Engineer: The site on UPF0147 protein Vdis_0933, from Thermoprotei, is mostly helical and mixes hydrophobic side chains with polar and charged ones. A nanobody has to cover the greasy patches without stranding polar groups away from water or a partner.

The target sequence is: MFLYLIINDCSAKRSFLVVKNMSSRQTPGLSRDETDERIKQALYYLTRVVQDMGIPRNIRRAASEAVRVLMDPNMSPGLKASTVISILDEALADPNMPLFSRVIFWQVISLLEQIKDSV

The starting nanobody is: AVQLQASGGGFVQPGGSLRLSCAASGFTSSIFLMGWFRQAPGKEREFVSAIIWSSGTTYYADSVKGRFTISRDNSKNTVYLQMNSLRAEDTATYYCAALLPGIAYDINDLLYWGQGTQVTVSS

How do they meet?

Analyst: The structures are computed, and every statement about binding is a prediction drawn from them, with nothing measured. Numbering runs sequentially along each chain and follows no antibody scheme. The binder's Phe32, Leu33, Phe47, Ala50, Tyr59 and Leu99 gather around target Trp106, while CDR3 also reaches target Gln41, Tyr45 and Val103. The start is the working design until a variant outranks it.

Engineer: What happens with valine in place of Ala50, the CDR2 residue resting against target Trp106?

Analyst: It is predicted to weaken binding, so alanine stays. The variant has no reliable pose from which to read contacts, but there may be too little room beside the indole ring for a branched side chain.

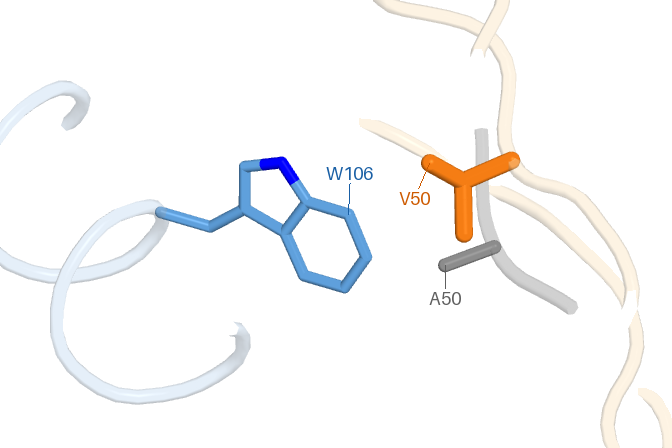
Valine in place of Ala50 near target Trp106, with the old side chain gray, the new one orange and target residues blue. Only one of the repeated predictions is pictured each time, with dashes for its possible hydrogen bonds; the text goes by what most predictions agree on, which may be fewer bonds.

Engineer: The binder's Leu99, in CDR3, also lies against target Trp106. What about serine in place of Leu99?

Analyst: That is expected to hurt, and leucine is kept. The binder cannot be placed with confidence. Plausibly, a short polar side chain fails to supply the hydrophobic cover that leucine gives the ring.

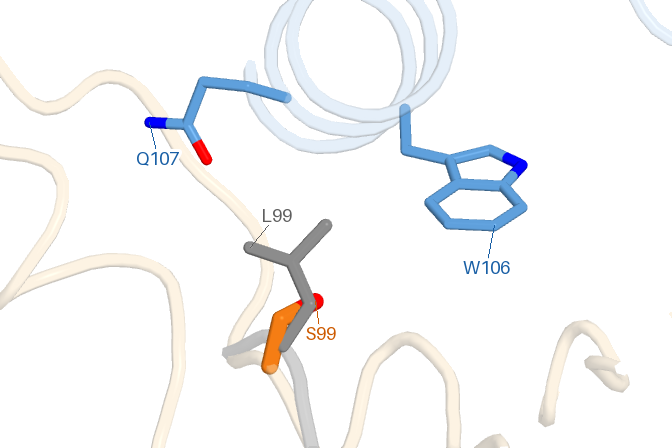
Serine in place of Leu99, with the variant laid onto the earlier pose beside target Trp106 and Gln107.

Engineer: And aspartate in place of Asn108, a CDR3 residue that only grazes target Asp9?

Analyst: Predicted binding is about the same, so the working design stands. The pose shifts, and the aspartate has no lasting contact with the target, which suggests that the original touch contributes little.

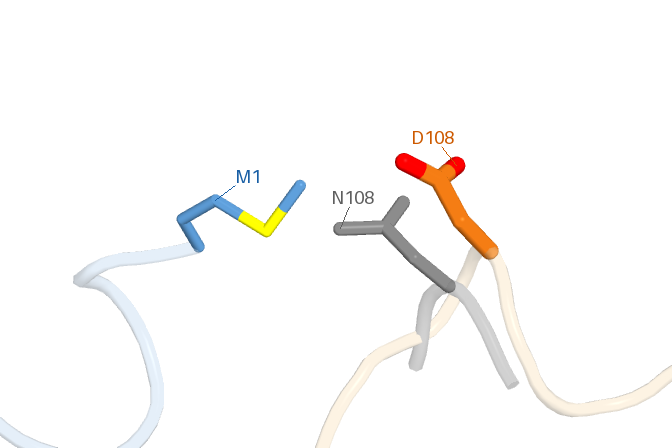
Aspartate in place of Asn108, with the old binder laid onto the new pose and target Met1 drawn.

Engineer: Pro101 in CDR3 brushes target Ser110 and Gln114. How does serine in place of Pro101 fare?

Analyst: It is predicted to strengthen binding greatly, and this becomes the working design. Serine itself only skims target Ser110, but the pose shifts and binder Ile103 gains packing against target Glu37. Proline restricts the backbone, so removing it may let the loop settle more favorably.

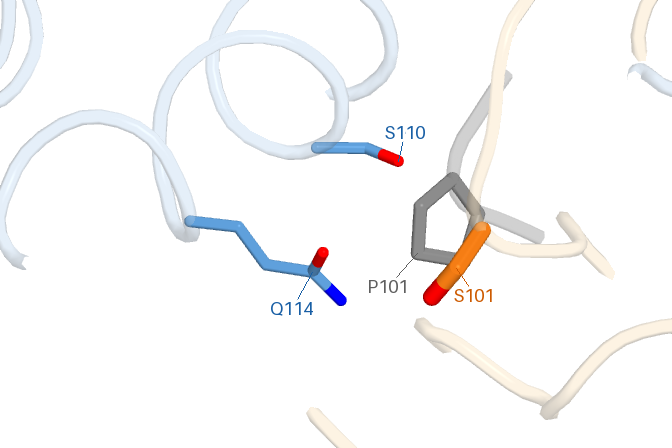
Serine in place of Pro101, with target Ser110 and Gln114.

Engineer: Next door, Gly102 hydrogen-bonds through its backbone to target Gln107. What does serine in place of Gly102 do?

Analyst: The substitution is expected to hurt badly, so glycine remains. The backbone bond survives, but the pose moves. Binder Ile107 trades target Arg48 and Phe100 for Val103 and Gln107, binder Ile103 loses target Leu111, and binder Ala104 gains a backbone hydrogen bond to target Gln41. These mixed changes do not explain so large a loss. Glycine may allow a bend or close approach that a side chain disturbs.

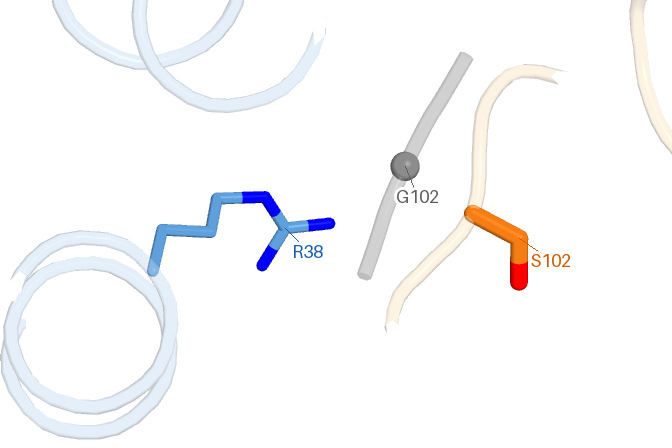
Serine in place of Gly102, with target Arg38.

Engineer: In CDR1, Phe32 lies across target Trp106, Ile109 and Ser110. What about leucine in place of Phe32?

Analyst: It is predicted to weaken binding sharply, and phenylalanine is retained. No dependable pose emerges. Leucine is still hydrophobic, so the likely shortfall is the reach and flat face of the aromatic ring.

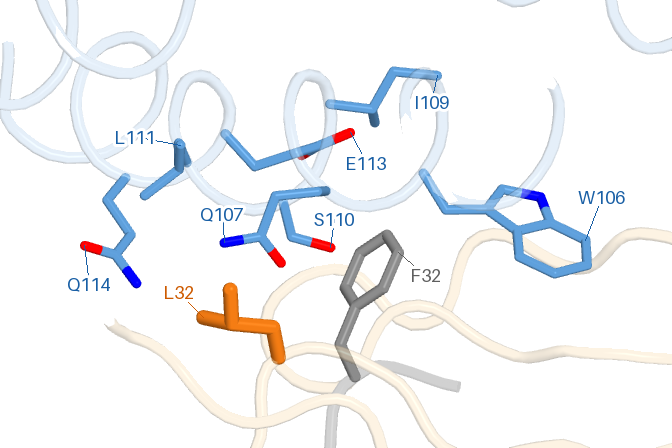
Leucine in place of Phe32, with target residues including Trp106, Ile109 and Ser110.

Engineer: Binder Ser101 makes only glancing contact with target Ser110. What comes of asparagine in place of Ser101?

Analyst: The prediction is essentially level, and serine stays. Asparagine touches target Ser110 just as lightly. That fits the idea that the earlier gain comes from losing proline more than from anything particular to serine.

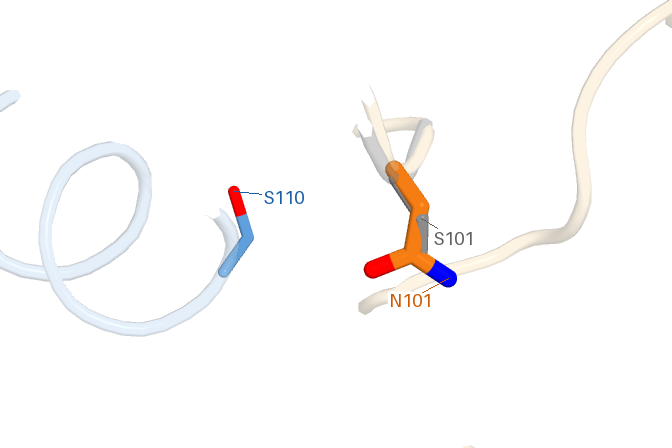
Asparagine in place of Ser101, with target Ser110.

Engineer: Tyr105 in CDR3 leans on target Val18. How about tryptophan in place of Tyr105?

Analyst: It is expected neither to help nor to hurt, so tyrosine is kept. In a shifted pose, tryptophan lies against target Gln41 and Tyr44. Binder Ala104 gains a backbone hydrogen bond to target Gln41, while binder Ile103 loses target Leu111. The gains and losses may roughly cancel.

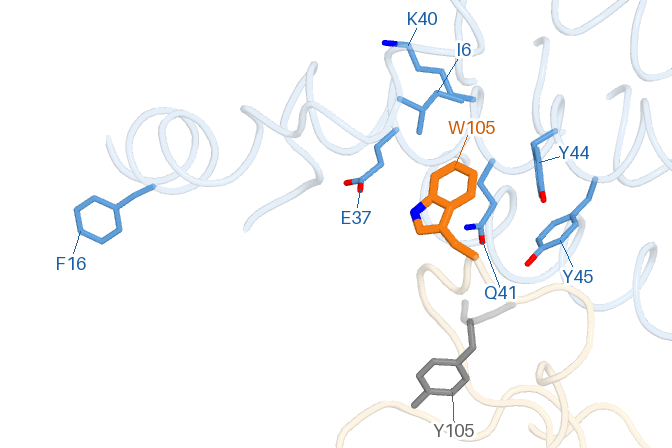
Tryptophan in place of Tyr105, with target residues including Glu37, Gln41, Tyr44 and Tyr45.

Engineer: Ala104, in the same loop, scarcely reaches target Tyr45 and Gln107. What happens with valine in place of Ala104?

Analyst: This is expected to help, and valine joins Ser101 in the working design. Val104 makes backbone hydrogen bonds to target Gln41 and Tyr45, and binder Leu110 now meets Tyr45 too, although binder Ile103 loses target Leu111. Valine's side chain cannot hydrogen-bond, but its branching may hold the backbone where those bonds can form.

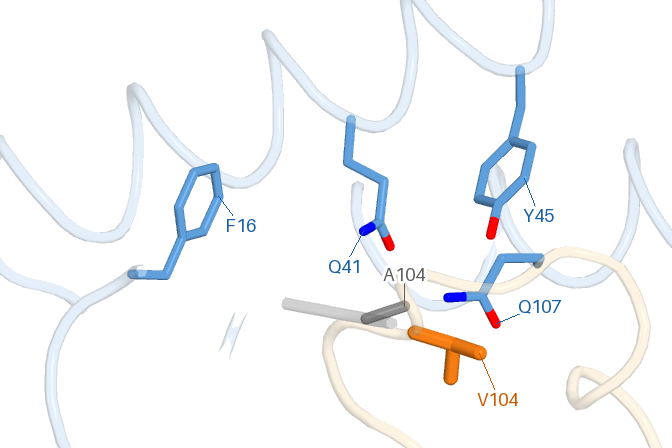
Valine in place of Ala104, with target Phe16, Gln41, Tyr45 and Gln107.

Engineer: And asparagine in place of Ser30, a CDR1 residue with no consistent target contact?

Analyst: Predicted binding hardly moves, and the working design keeps serine. Asparagine finds no steady partner either, so this probably just exchanges one polar group for another outside the interface.

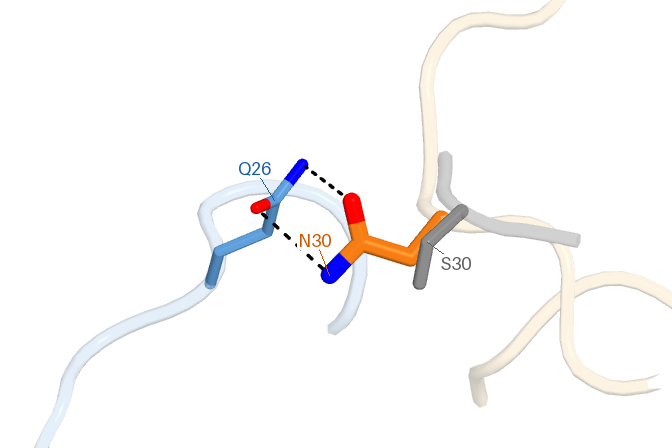
Asparagine in place of Ser30, with target Gln26.

Engineer: Leu33 in CDR1 sits against target Trp106. How does isoleucine in place of Leu33 compare?

Analyst: It is predicted to weaken binding, so leucine stays. Isoleucine still touches Trp106, and the contacts alone do not explain the drop. Branching closer to the backbone may give a poorer fit despite the equal size.

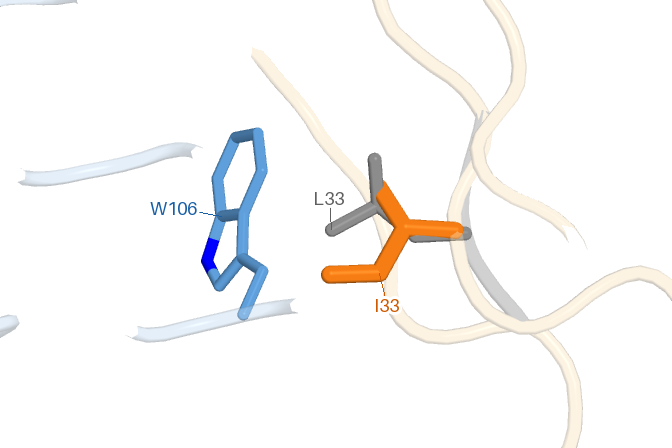
Isoleucine in place of Leu33, with the old binder laid onto the new pose beside target Trp106.

Engineer: In the working design, binder Tyr105 now hydrogen-bonds to target Glu37. What about serine in place of Tyr105?

Analyst: That design is expected to bind more weakly and is set aside. Serine has no stable contact with the target. It keeps a hydroxyl, but presumably on too short a side chain to span the gap.

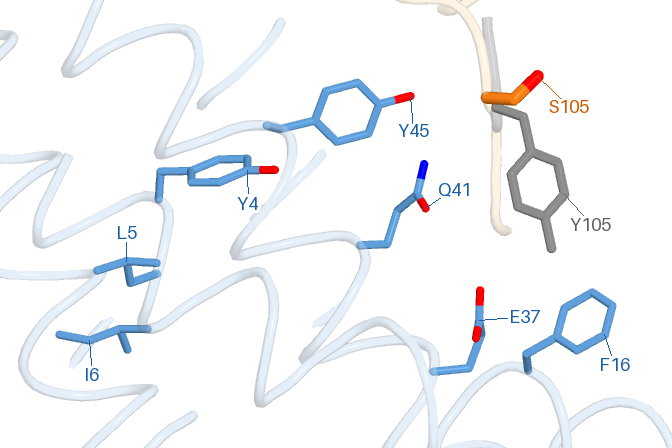
Serine in place of Tyr105, with target residues including Glu37, Gln41 and Tyr45.

Engineer: Tyr59 in CDR2 rests on target Leu92 and Trp106. What does leucine in place of Tyr59 do?

Analyst: A large loss of binding is predicted, so tyrosine remains. Leucine keeps contact with Trp106 but loses Leu92. Binder Phe37 gains packing against target Trp106, as does binder Tyr105 against target Gln41, without making up the difference. The longer aromatic side chain seems to matter for bridging Leu92 and Trp106.

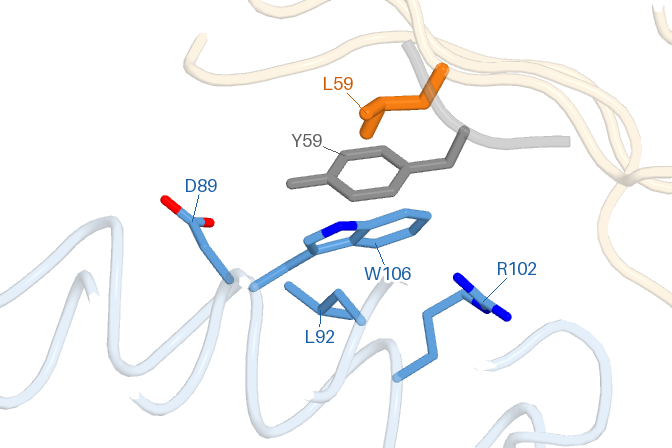
Leucine in place of Tyr59, with target Asp89, Leu92, Arg102 and Trp106.

Engineer: What about leucine in place of Tyr105, the residue hydrogen-bonded to target Glu37?

Analyst: It is expected to hurt, and tyrosine stays again. Leucine cannot make that bond and only brushes target Gln41, Tyr44 and Tyr45. With serine also worse and tryptophan level in an earlier working design, the position seems to prefer a large aromatic side chain, and the hydrogen bond may be only part of the reason.

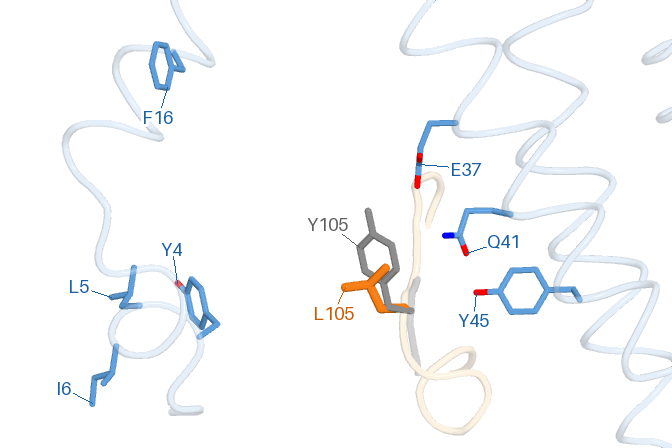
Leucine in place of Tyr105, with target residues including Phe16, Glu37, Gln41 and Tyr45.

Engineer: Ile52 in CDR2 has no regular partner on the target. What happens with arginine in place of Ile52?

Analyst: Binding is predicted to strengthen, and arginine enters the working design. It forms salt bridges with target Asp89 and Glu113. The pose also shifts, and binder Asp109 comes against target Arg14. The likely benefit is a long, positively charged side chain reaching acidic groups that isoleucine cannot pair with.

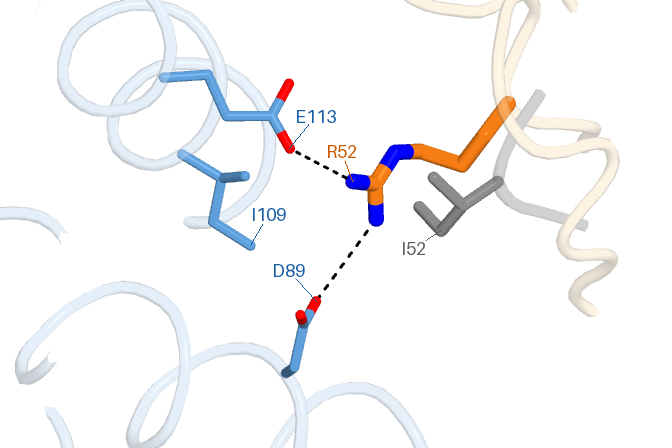
Arginine in place of Ile52, with target Asp89, Ile109 and Glu113.

Engineer: Binder Leu33 still lies against target Trp106. How does glycine in place of Leu33 fare?

Analyst: It is expected to hurt severely, so leucine is kept. Glycine makes no steady target contact, the pose shifts, and binder Leu99 loses target Gln107. Removing the side chain probably leaves a gap beside the indole. Together with the isoleucine result, this suggests that both bulk and shape matter here.

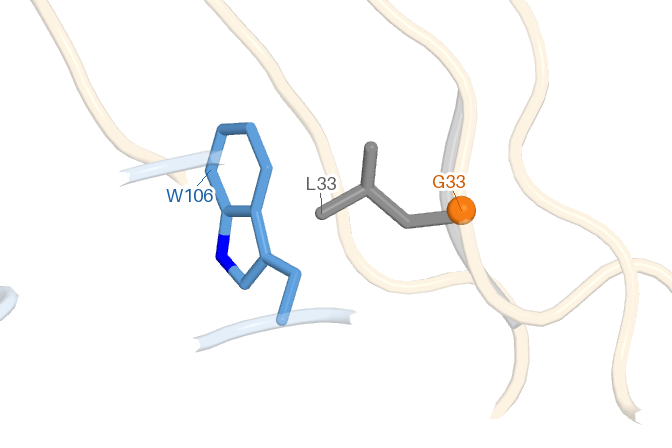
Glycine in place of Leu33, with target Trp106.

Engineer: Which design ranks best overall?

Analyst: The one with arginine in place of Ile52, serine in place of Pro101 and valine in place of Ala104. It is predicted to bind far more strongly than the start, and its interface is modeled with confidence.

Its sequence is: AVQLQASGGGFVQPGGSLRLSCAASGFTSSIFLMGWFRQAPGKEREFVSAIRWSSGTTYYADSVKGRFTISRDNSKNTVYLQMNSLRAEDTATYYCAALLSGIVYDINDLLYWGQGTQVTVSS

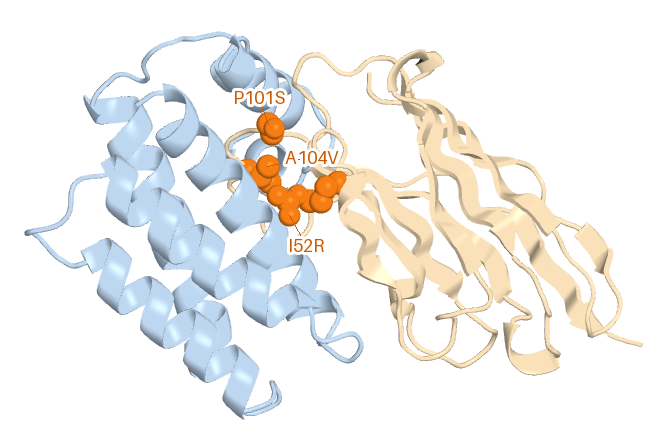
The whole final complex, with the target pale blue, the binder pale orange and the side chains that differ from the start as orange spheres.

Engineer: So what does this target want from a binder?

Analyst: The predictions favor a closely fitted hydrophobic pocket around target Trp106, built from the binder's aromatic Phe32 and Tyr59, leucines at 33 and 99, and a small Ala50. Beside it, they favor a long, positive side chain at binder position 52 to meet target Asp89 and Glu113.

In CDR3, they favor serine or asparagine over proline at 101, glycine at 102, valine at 104 with its backbone bonded to target Gln41 and Tyr45, and a large aromatic at 105. Binder positions 30 and 108 appear indifferent to the polar substitutions tried. The changes to avoid, on these predictions, are shrinking, crowding or reshaping the pocket around Trp106, adding a side chain at 102, and giving up the ring at 105.